Biochemist: The target is the bacterial DNA-binding transcriptional regulator BolA. This site sets acidic side chains and exposed backbone beside aromatic rings, so how does an antibody cover the rings while satisfying the polar groups?

Target: MSGLAELIAERLATLEPVYVELDDDSAAHAGHPGAAGGAGHFSVTIVSHCFSGAPRLARHRAVLDRVADLIPHPVHALAIRAYTPDEYFPAHERTAR

Starting Fv: VH: QVQLQESGPGLVKPSETLSLTCTVSGFSANKHYVHWVRQAPGKGLEWLGVILRIGEPYYNTPFTSRLTISVDTSKNQFSLKLSSVTAADTAVYYCARLTLTPRIHWGQGTLVTVSS VL: EIVLTQSPDFQSVTPKEKVTITCRASQSIDDSIHWYQQKPDQSPKLLIKHASTLQSGIPSRFSGSGSGTDFTLTINSLEAEDAATYYCQQKETVPFTFGQGTKLEIK

Structure prediction before any mutation:
Amino acid sequence: MSGLAELIAERLATLEPVYVELDDDSAAHAGHPGAAGGAGHFSVTIVSHCFSGAPRLARHRAVLDRVADLIPHPVHALAIRAYTPDEYFPAHERTAR
Amino acid sequence: QVQLQESGPGLVKPSETLSLTCTVSGFSANKHYVHWVRQAPGKGLEWLGVILRIGEPYYNTPFTSRLTISVDTSKNQFSLKLSSVTAADTAVYYCARLTLTPRIHWGQGTLVTVSS
Amino acid sequence: EIVLTQSPDFQSVTPKEKVTITCRASQSIDDSIHWYQQKPDQSPKLLIKHASTLQSGIPSRFSGSGSGTDFTLTINSLEAEDAATYYCQQKETVPFTFGQGTKLEIK
């Protein structure tokens, strides 16, 4: 994982996610290796209780606030999928061990 | 680099408990999610469950009563137990890190046969 | 649970042909579809993530397209080494689910 990806993950840890998947899409969006720019393209799936009761725009803002100083450089784009645990992990009748 | 290695008995008797260990290297068990997937001979892939960062497992619905997934972070090991097995549980069992970045990693898989 | 239905289940193909495999989701999953190749006695290998993003080290003859519910994996100019079973997978929500698979054989 690149140093930028590690930094983003560290910032998002303050949202206390129960599950997070950060994907670095930068290579797929580079038109030519070595081109100026080198701006990161990331996508994140983040699952946290902190999103309970929040509309999607508020969830996106909470995520972006953690990395605001990194946008648009070096993070050019960040696609966000933000869920509560109940939305992402359906309820079970049996308690997990 | 990153490796996941499944181990455990290749033969389990019906009604007993199937028990597997996944030993990981190249990453810390407390920082990544490991999923379990199985594949019956000649059949497709079936996701079994995942263990979350805080040690809380989540299981696919058909397995909630029989499946236990756990982690021992000090040993960099994940474990799977499936109770009350039948012949329908005969499969290759994989542990996998399904995080797309830097890349997905699968274990080599281990065949478990349920037979008398 | 999100059901993924692949088509075809099986196809016998000639080298150099173009092959198209489809995957249809029971509900919209945006672009959260991922394609794997699996050869006999091997673990699955990721080819394409997020419907269309080719993984490093995967030949450019592989491509993917689609969004929402309908997705396609294309192999342009099939090679003998491409004989394998192909699976689509969704990661929009758990439980993660896979298509039933498409087996390609060489004629």

Structural biologist: It needs both hydrophobic packing and well-placed polar partners. All structures and binding effects here are computed, not measured. HC and LC mark the antibody's heavy and light chains, each numbered sequentially; residues without a prefix are BolA's.

Biochemist: The first trial is LC D31T. What happens without LC Asp31's salt bridge to Arg81?

Structural biologist: Predicted binding is essentially unchanged. Threonine finds no lasting partner, suggesting that the bridge contributes little. The parent sequence, our best so far, changes only with an improvement, so aspartate stays.

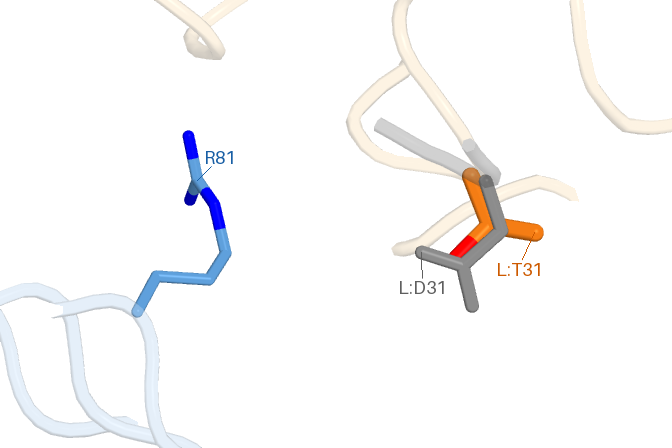
LC D31T near Arg81, with the old side chain gray, the new one orange and the target blue. In every panel, a dashed line is a polar contact in that particular model; the text goes by what most predictions agree on, which may be fewer bonds.

Biochemist: And HC Y33K/LC F96M? HC Tyr33 lies against Tyr19 and hydrogen-bonds to the Val20 backbone, while LC Phe96 grazes Tyr19 and Tyr88.

Structural biologist: Predicted affinity decreases sharply. The antibody cannot be placed reliably, so the new contacts are unknown, and neither mutation can be blamed alone.

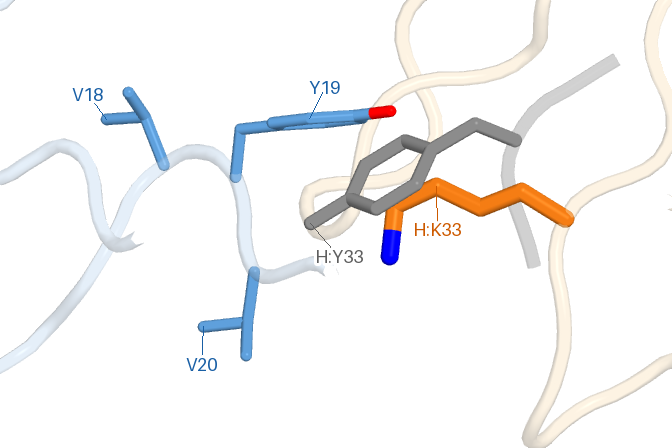
HC Y33K with Val18, Tyr19 and Val20.

Biochemist: What about HC G55D, at a CDR-H2 glycine with no persistent target contact?

Structural biologist: It is predicted to be tolerated, without benefit. Aspartate also makes no steady contact, which probably explains the indifference.

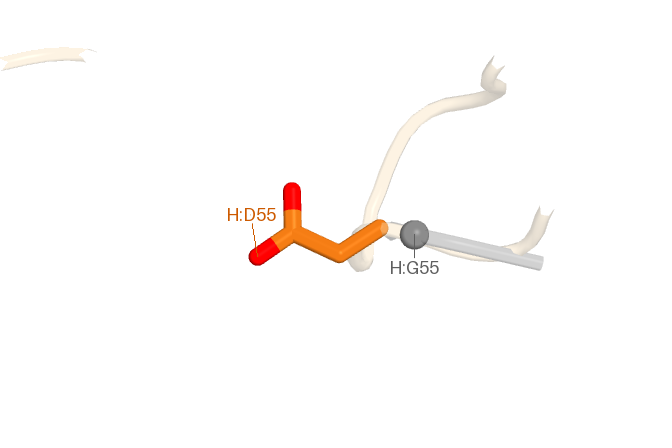
HC G55D, with no target residue near enough to draw.

Biochemist: LC F96W enlarges the CDR-L3 ring that brushes Tyr19 and Tyr88. What follows?

Structural biologist: Predicted binding stays about level. Tryptophan hydrogen-bonds to Tyr88, but accommodating its bulk may cancel that gain.

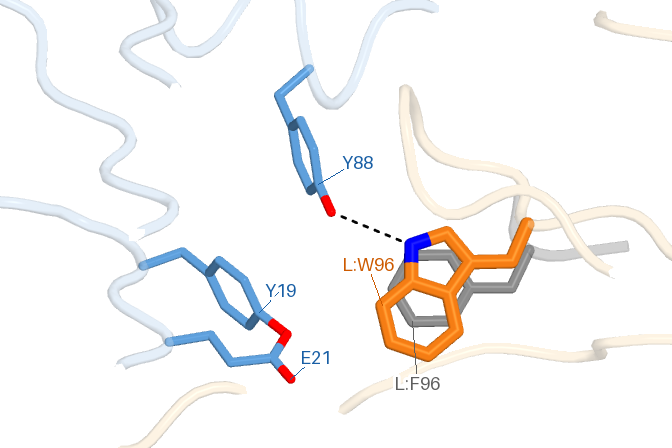
LC F96W with Tyr19, Glu21 and Tyr88.

Biochemist: How does HC Y33R fare, replacing the CDR-H1 tyrosine that meets Tyr19 and Val20?

Structural biologist: It is predicted to be severely damaging. No trustworthy binding arrangement emerges. A flexible, charged side chain is plausibly a poor substitute for a flat ring against Tyr19.

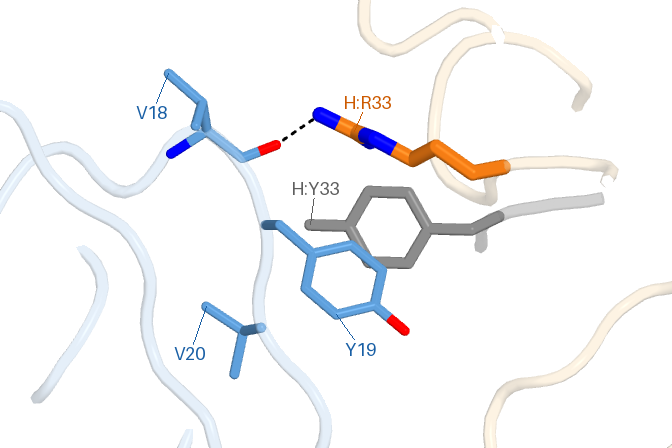
HC Y33R with Val18, Tyr19 and Val20.

Biochemist: And HC Y33V, putting a small hydrophobe in that same ring's place?

Structural biologist: Predicted binding is reduced. Valine still touches Tyr19, but its side chain cannot hydrogen-bond to Val20. New contacts elsewhere, including HC Thr101 with the Leu22 backbone, apparently fail to compensate.

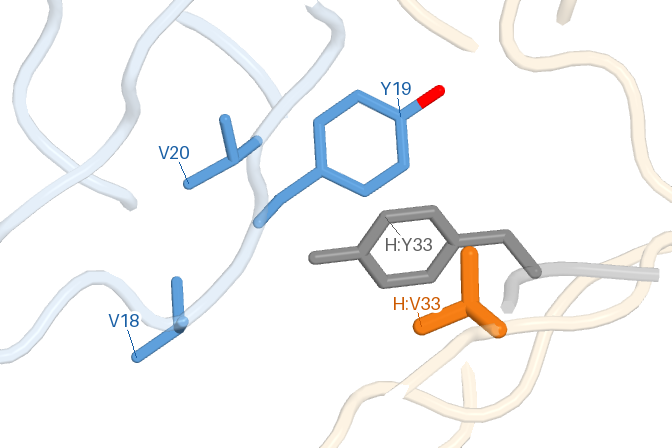
HC Y33V with Val18, Tyr19 and Val20.

Biochemist: HC P57T replaces a CDR-H2 proline that has no regular partner on BolA. Does it matter?

Structural biologist: Predicted affinity hardly moves. Threonine only skims Thr95 and Arg97, probably too lightly to count.

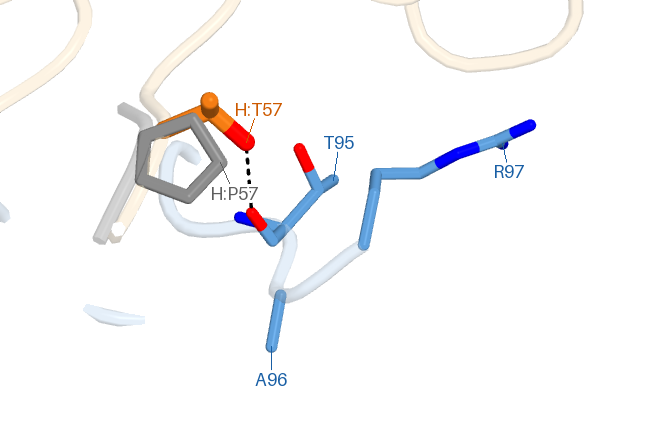
HC P57T with Thr95, Ala96 and Arg97.

Biochemist: In the same loop, HC Leu52 rests against Tyr19 and Phe89. What does HC L52F do?

Structural biologist: Predicted affinity decreases. Phenylalanine meets the same two rings, so the contacts offer no clear explanation, though its size may be awkward.

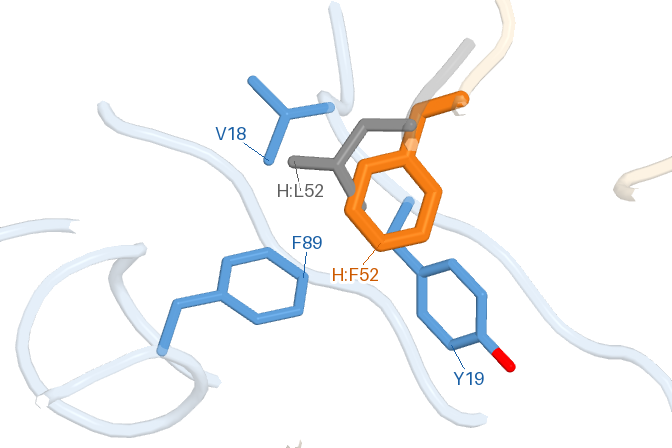
HC L52F with Val18, Tyr19 and Phe89.

Biochemist: HC L52V/E56D shortens both that leucine and a glutamate with no stable target contact. What is the result?

Structural biologist: Predicted binding is improved, and both mutations enter the parent sequence. HC Val52 keeps Tyr19 but releases Phe89, while HC Asp56 forms a salt bridge with Arg94. HC Thr99 now touches Glu21, and HC Thr101 loses its hydrogen bond to Asp23. The charge pair, the smaller hydrophobe or both could be responsible.

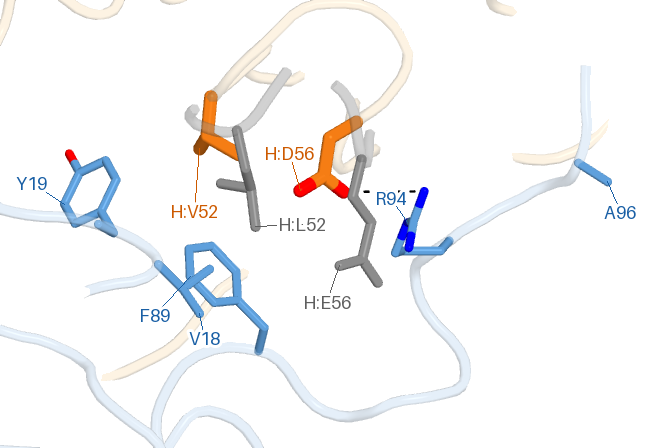
HC L52V/E56D with Val18, Tyr19, Phe89, Arg94 and Ala96.

Biochemist: What of LC V94G? This CDR-L3 valine packs against Tyr88 and Phe89 and shares a backbone hydrogen bond with Tyr88.

Structural biologist: The mutation is predicted to be advantageous and is carried forward. Glycine retains the backbone bond, and LC Phe96 now reaches Phe89. Removing the side chain may let those rings settle together.

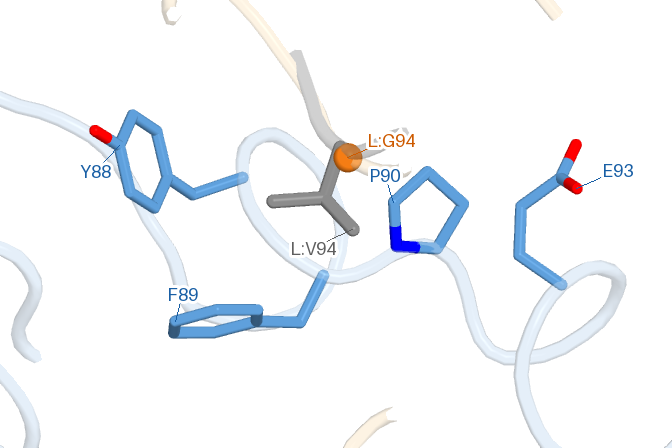
LC V94G with Tyr88, Phe89, Pro90 and Glu93.

Biochemist: In this parent sequence, HC Tyr33 presses on Tyr19 and Val20 and still bonds to the latter's backbone. How does HC Y33L compare?

Structural biologist: Predicted binding is greatly reduced. Leucine retains Tyr19 but loses both Val20 interactions, suggesting that hydrophobicity alone cannot replace tyrosine's shape and reach.

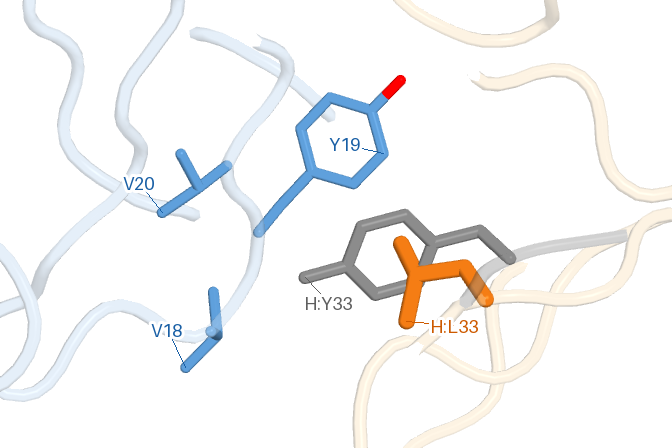
HC Y33L with Val18, Tyr19 and Val20.

Biochemist: And HC Y33I/LC F96V, exchanging that tyrosine along with the phenylalanine now against Tyr88 and Phe89?

Structural biologist: There is a large decrease in predicted affinity. HC Ile33 touches only Tyr19, LC Val96 loses steady contact, and the antibody shifts on BolA. The LC Glu92 hydrogen bond to Tyr83 also disappears. Both rings may help seat the antibody, but this trial cannot separate their roles.

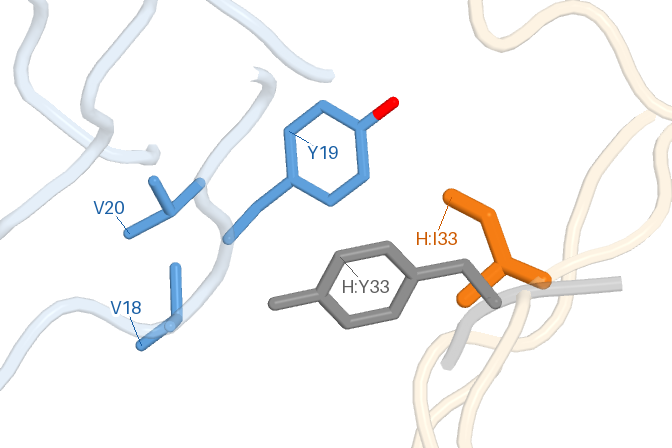
HC Y33I with Val18, Tyr19 and Val20.

Biochemist: What does LC F96W do in the current parent sequence, where the phenylalanine lies against Tyr88 and Phe89?

Structural biologist: Here it is predicted to be damaging. Tryptophan touches Tyr19 and hydrogen-bonds to Tyr88, but gives up the Phe89 contact, and HC Tyr33 stops packing against Val20. The earlier tolerance may reflect phenylalanine having less to lose then.

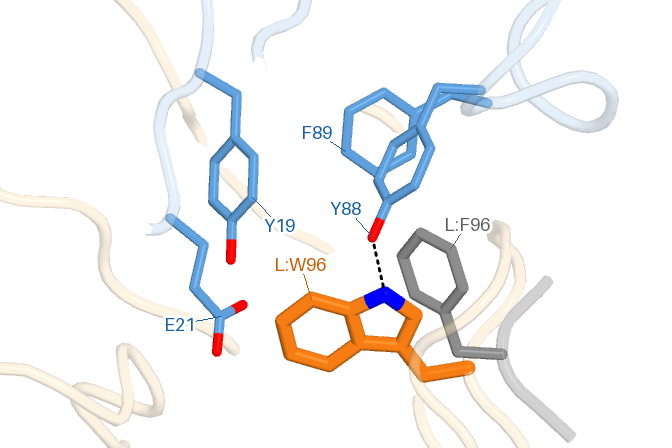
LC F96W with Tyr19, Glu21, Tyr88 and Phe89.

Biochemist: And HC Y33R in this background, again replacing the partner of Tyr19 and Val20?

Structural biologist: Predicted binding is reduced, though less steeply than before. Arginine lies along Tyr19 but misses Val20, so length alone seems insufficient.

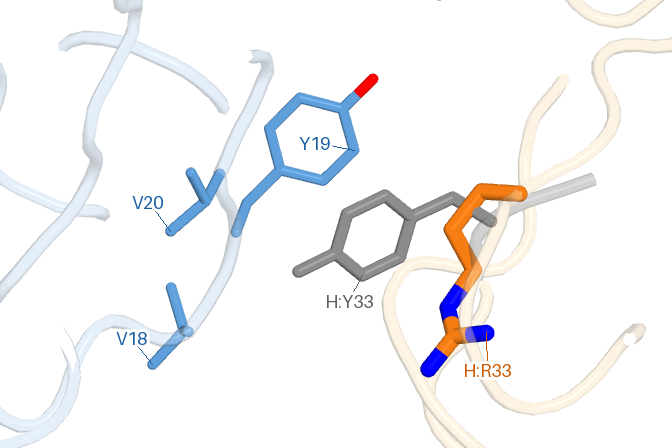
HC Y33R with Val18, Tyr19 and Val20.

Biochemist: In CDR-H3, HC Leu100 now leans on Leu22. What comes of HC L100N?

Structural biologist: Predicted affinity increases, and the mutation joins the parent sequence. Asparagine sits against Asp23 and Asp24, hydrogen-bonding to the Asp24 backbone while its own backbone bonds to Asp23. HC Thr99 gains hydrogen bonds to Asp23 and the Leu22 backbone, and HC Thr101 reaches Ala5. A small amide probably suits this polar strand better than a hydrocarbon does.

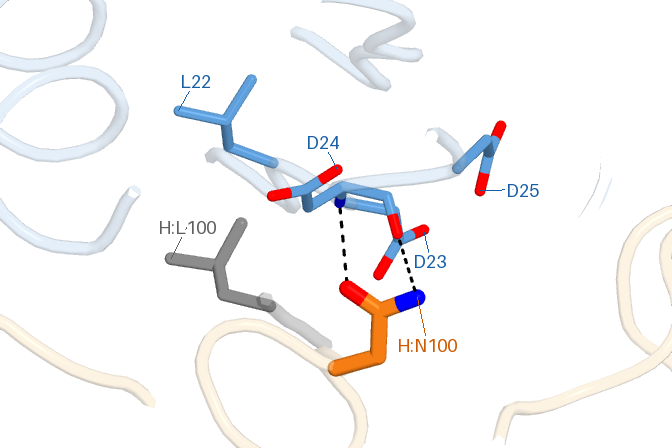
HC L100N with Leu22, Asp23, Asp24 and Asp25, the old binder overlaid on the new pose.

Biochemist: HC His35 in CDR-H1 hydrogen-bonds to Tyr19. What happens with HC H35W?

Structural biologist: Predicted affinity decreases. Tryptophan makes no lasting target contact, HC Tyr58 lets go of Pro90, and HC Thr99 loses its Leu22 bond. Although other contacts appear, the larger ring may unsettle the neighboring loops.

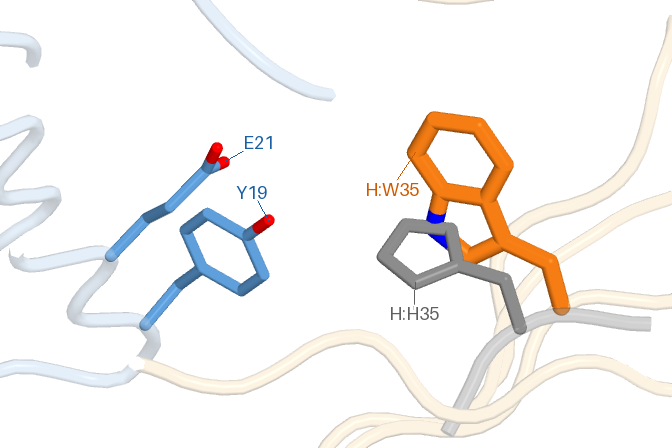
HC H35W with Tyr19 and Glu21.

Biochemist: LC Thr93 in CDR-L3 hydrogen-bonds to the Glu87 backbone. How about LC T93V?

Structural biologist: Predicted binding is effectively unchanged. Valine trades that bond for contact with Pro90, apparently an even exchange.

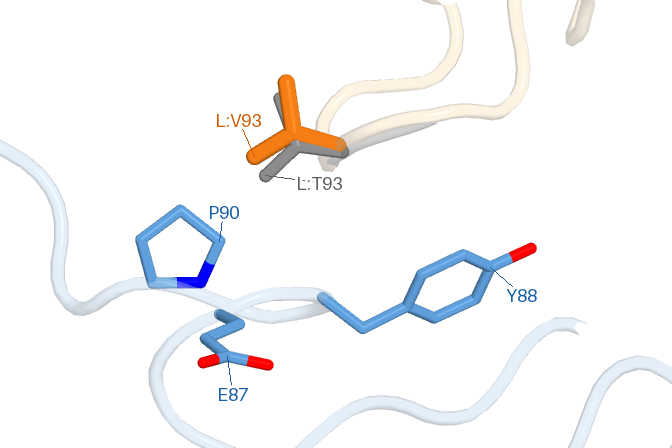
LC T93V with Glu87, Tyr88 and Pro90.

Biochemist: And LC T93I, replacing the same Glu87 partner with something larger?

Structural biologist: It too is predicted to be tolerated, with no gain. Isoleucine also meets Pro90, and its extra carbon seems to add nothing, so threonine stays.

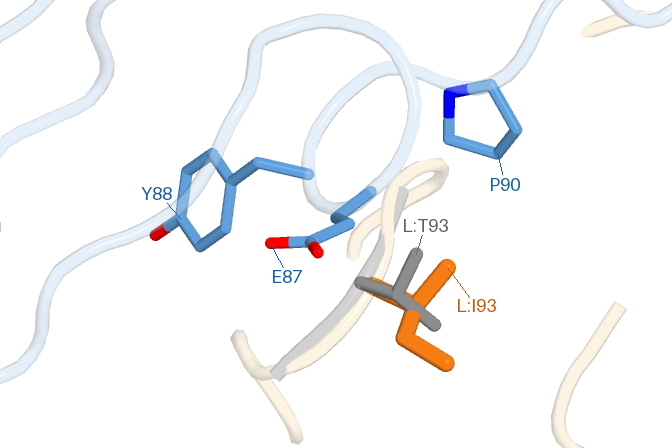
LC T93I with Glu87, Tyr88 and Pro90.

Biochemist: Which design comes out best overall?

Structural biologist: The one carrying HC L52V/E56D/L100N and LC V94G. Its predicted binding is greatly improved over the start, and its interface is modelled with confidence.

Final Fv: VH: QVQLQESGPGLVKPSETLSLTCTVSGFSANKHYVHWVRQAPGKGLEWLGVIVRIGDPYYNTPFTSRLTISVDTSKNQFSLKLSSVTAADTAVYYCARLTNTPRIHWGQGTLVTVSS VL: EIVLTQSPDFQSVTPKEKVTITCRASQSIDDSIHWYQQKPDQSPKLLIKHASTLQSGIPSRFSGSGSGTDFTLTINSLEAEDAATYYCQQKETGPFTFGQGTKLEIK

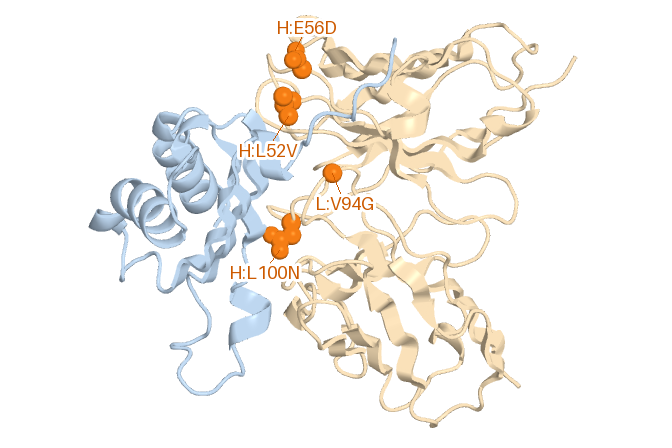
The final complex, with BolA pale blue, the antibody pale orange and the mutated side chains as orange spheres.

Biochemist: So what does BolA want from a binder?

Structural biologist: Around Tyr19, the predictions favor tyrosine's ring at HC 33, a hydrogen-bonding histidine at HC 35 and a compact hydrophobe at HC 52. Valine there is supported only together with HC Asp56, which pairs with Arg94. Against Tyr88 and Phe89, they favor phenylalanine at LC 96, with glycine at LC 94 apparently leaving it room.

Along the acidic strand, they favor small polar side chains, with HC Asn100 between two threonines. LC Lys49 and LC Lys91 supply modelled countercharges, though no trial tests them. LC 31, LC 93, HC 55 and HC 57 tolerate the substitutions tried. The predictions argue against replacing HC Tyr33 with aliphatic or basic residues, and against bulkier rings at HC 35, HC 52 or, once its neighbors are adjusted, LC 96.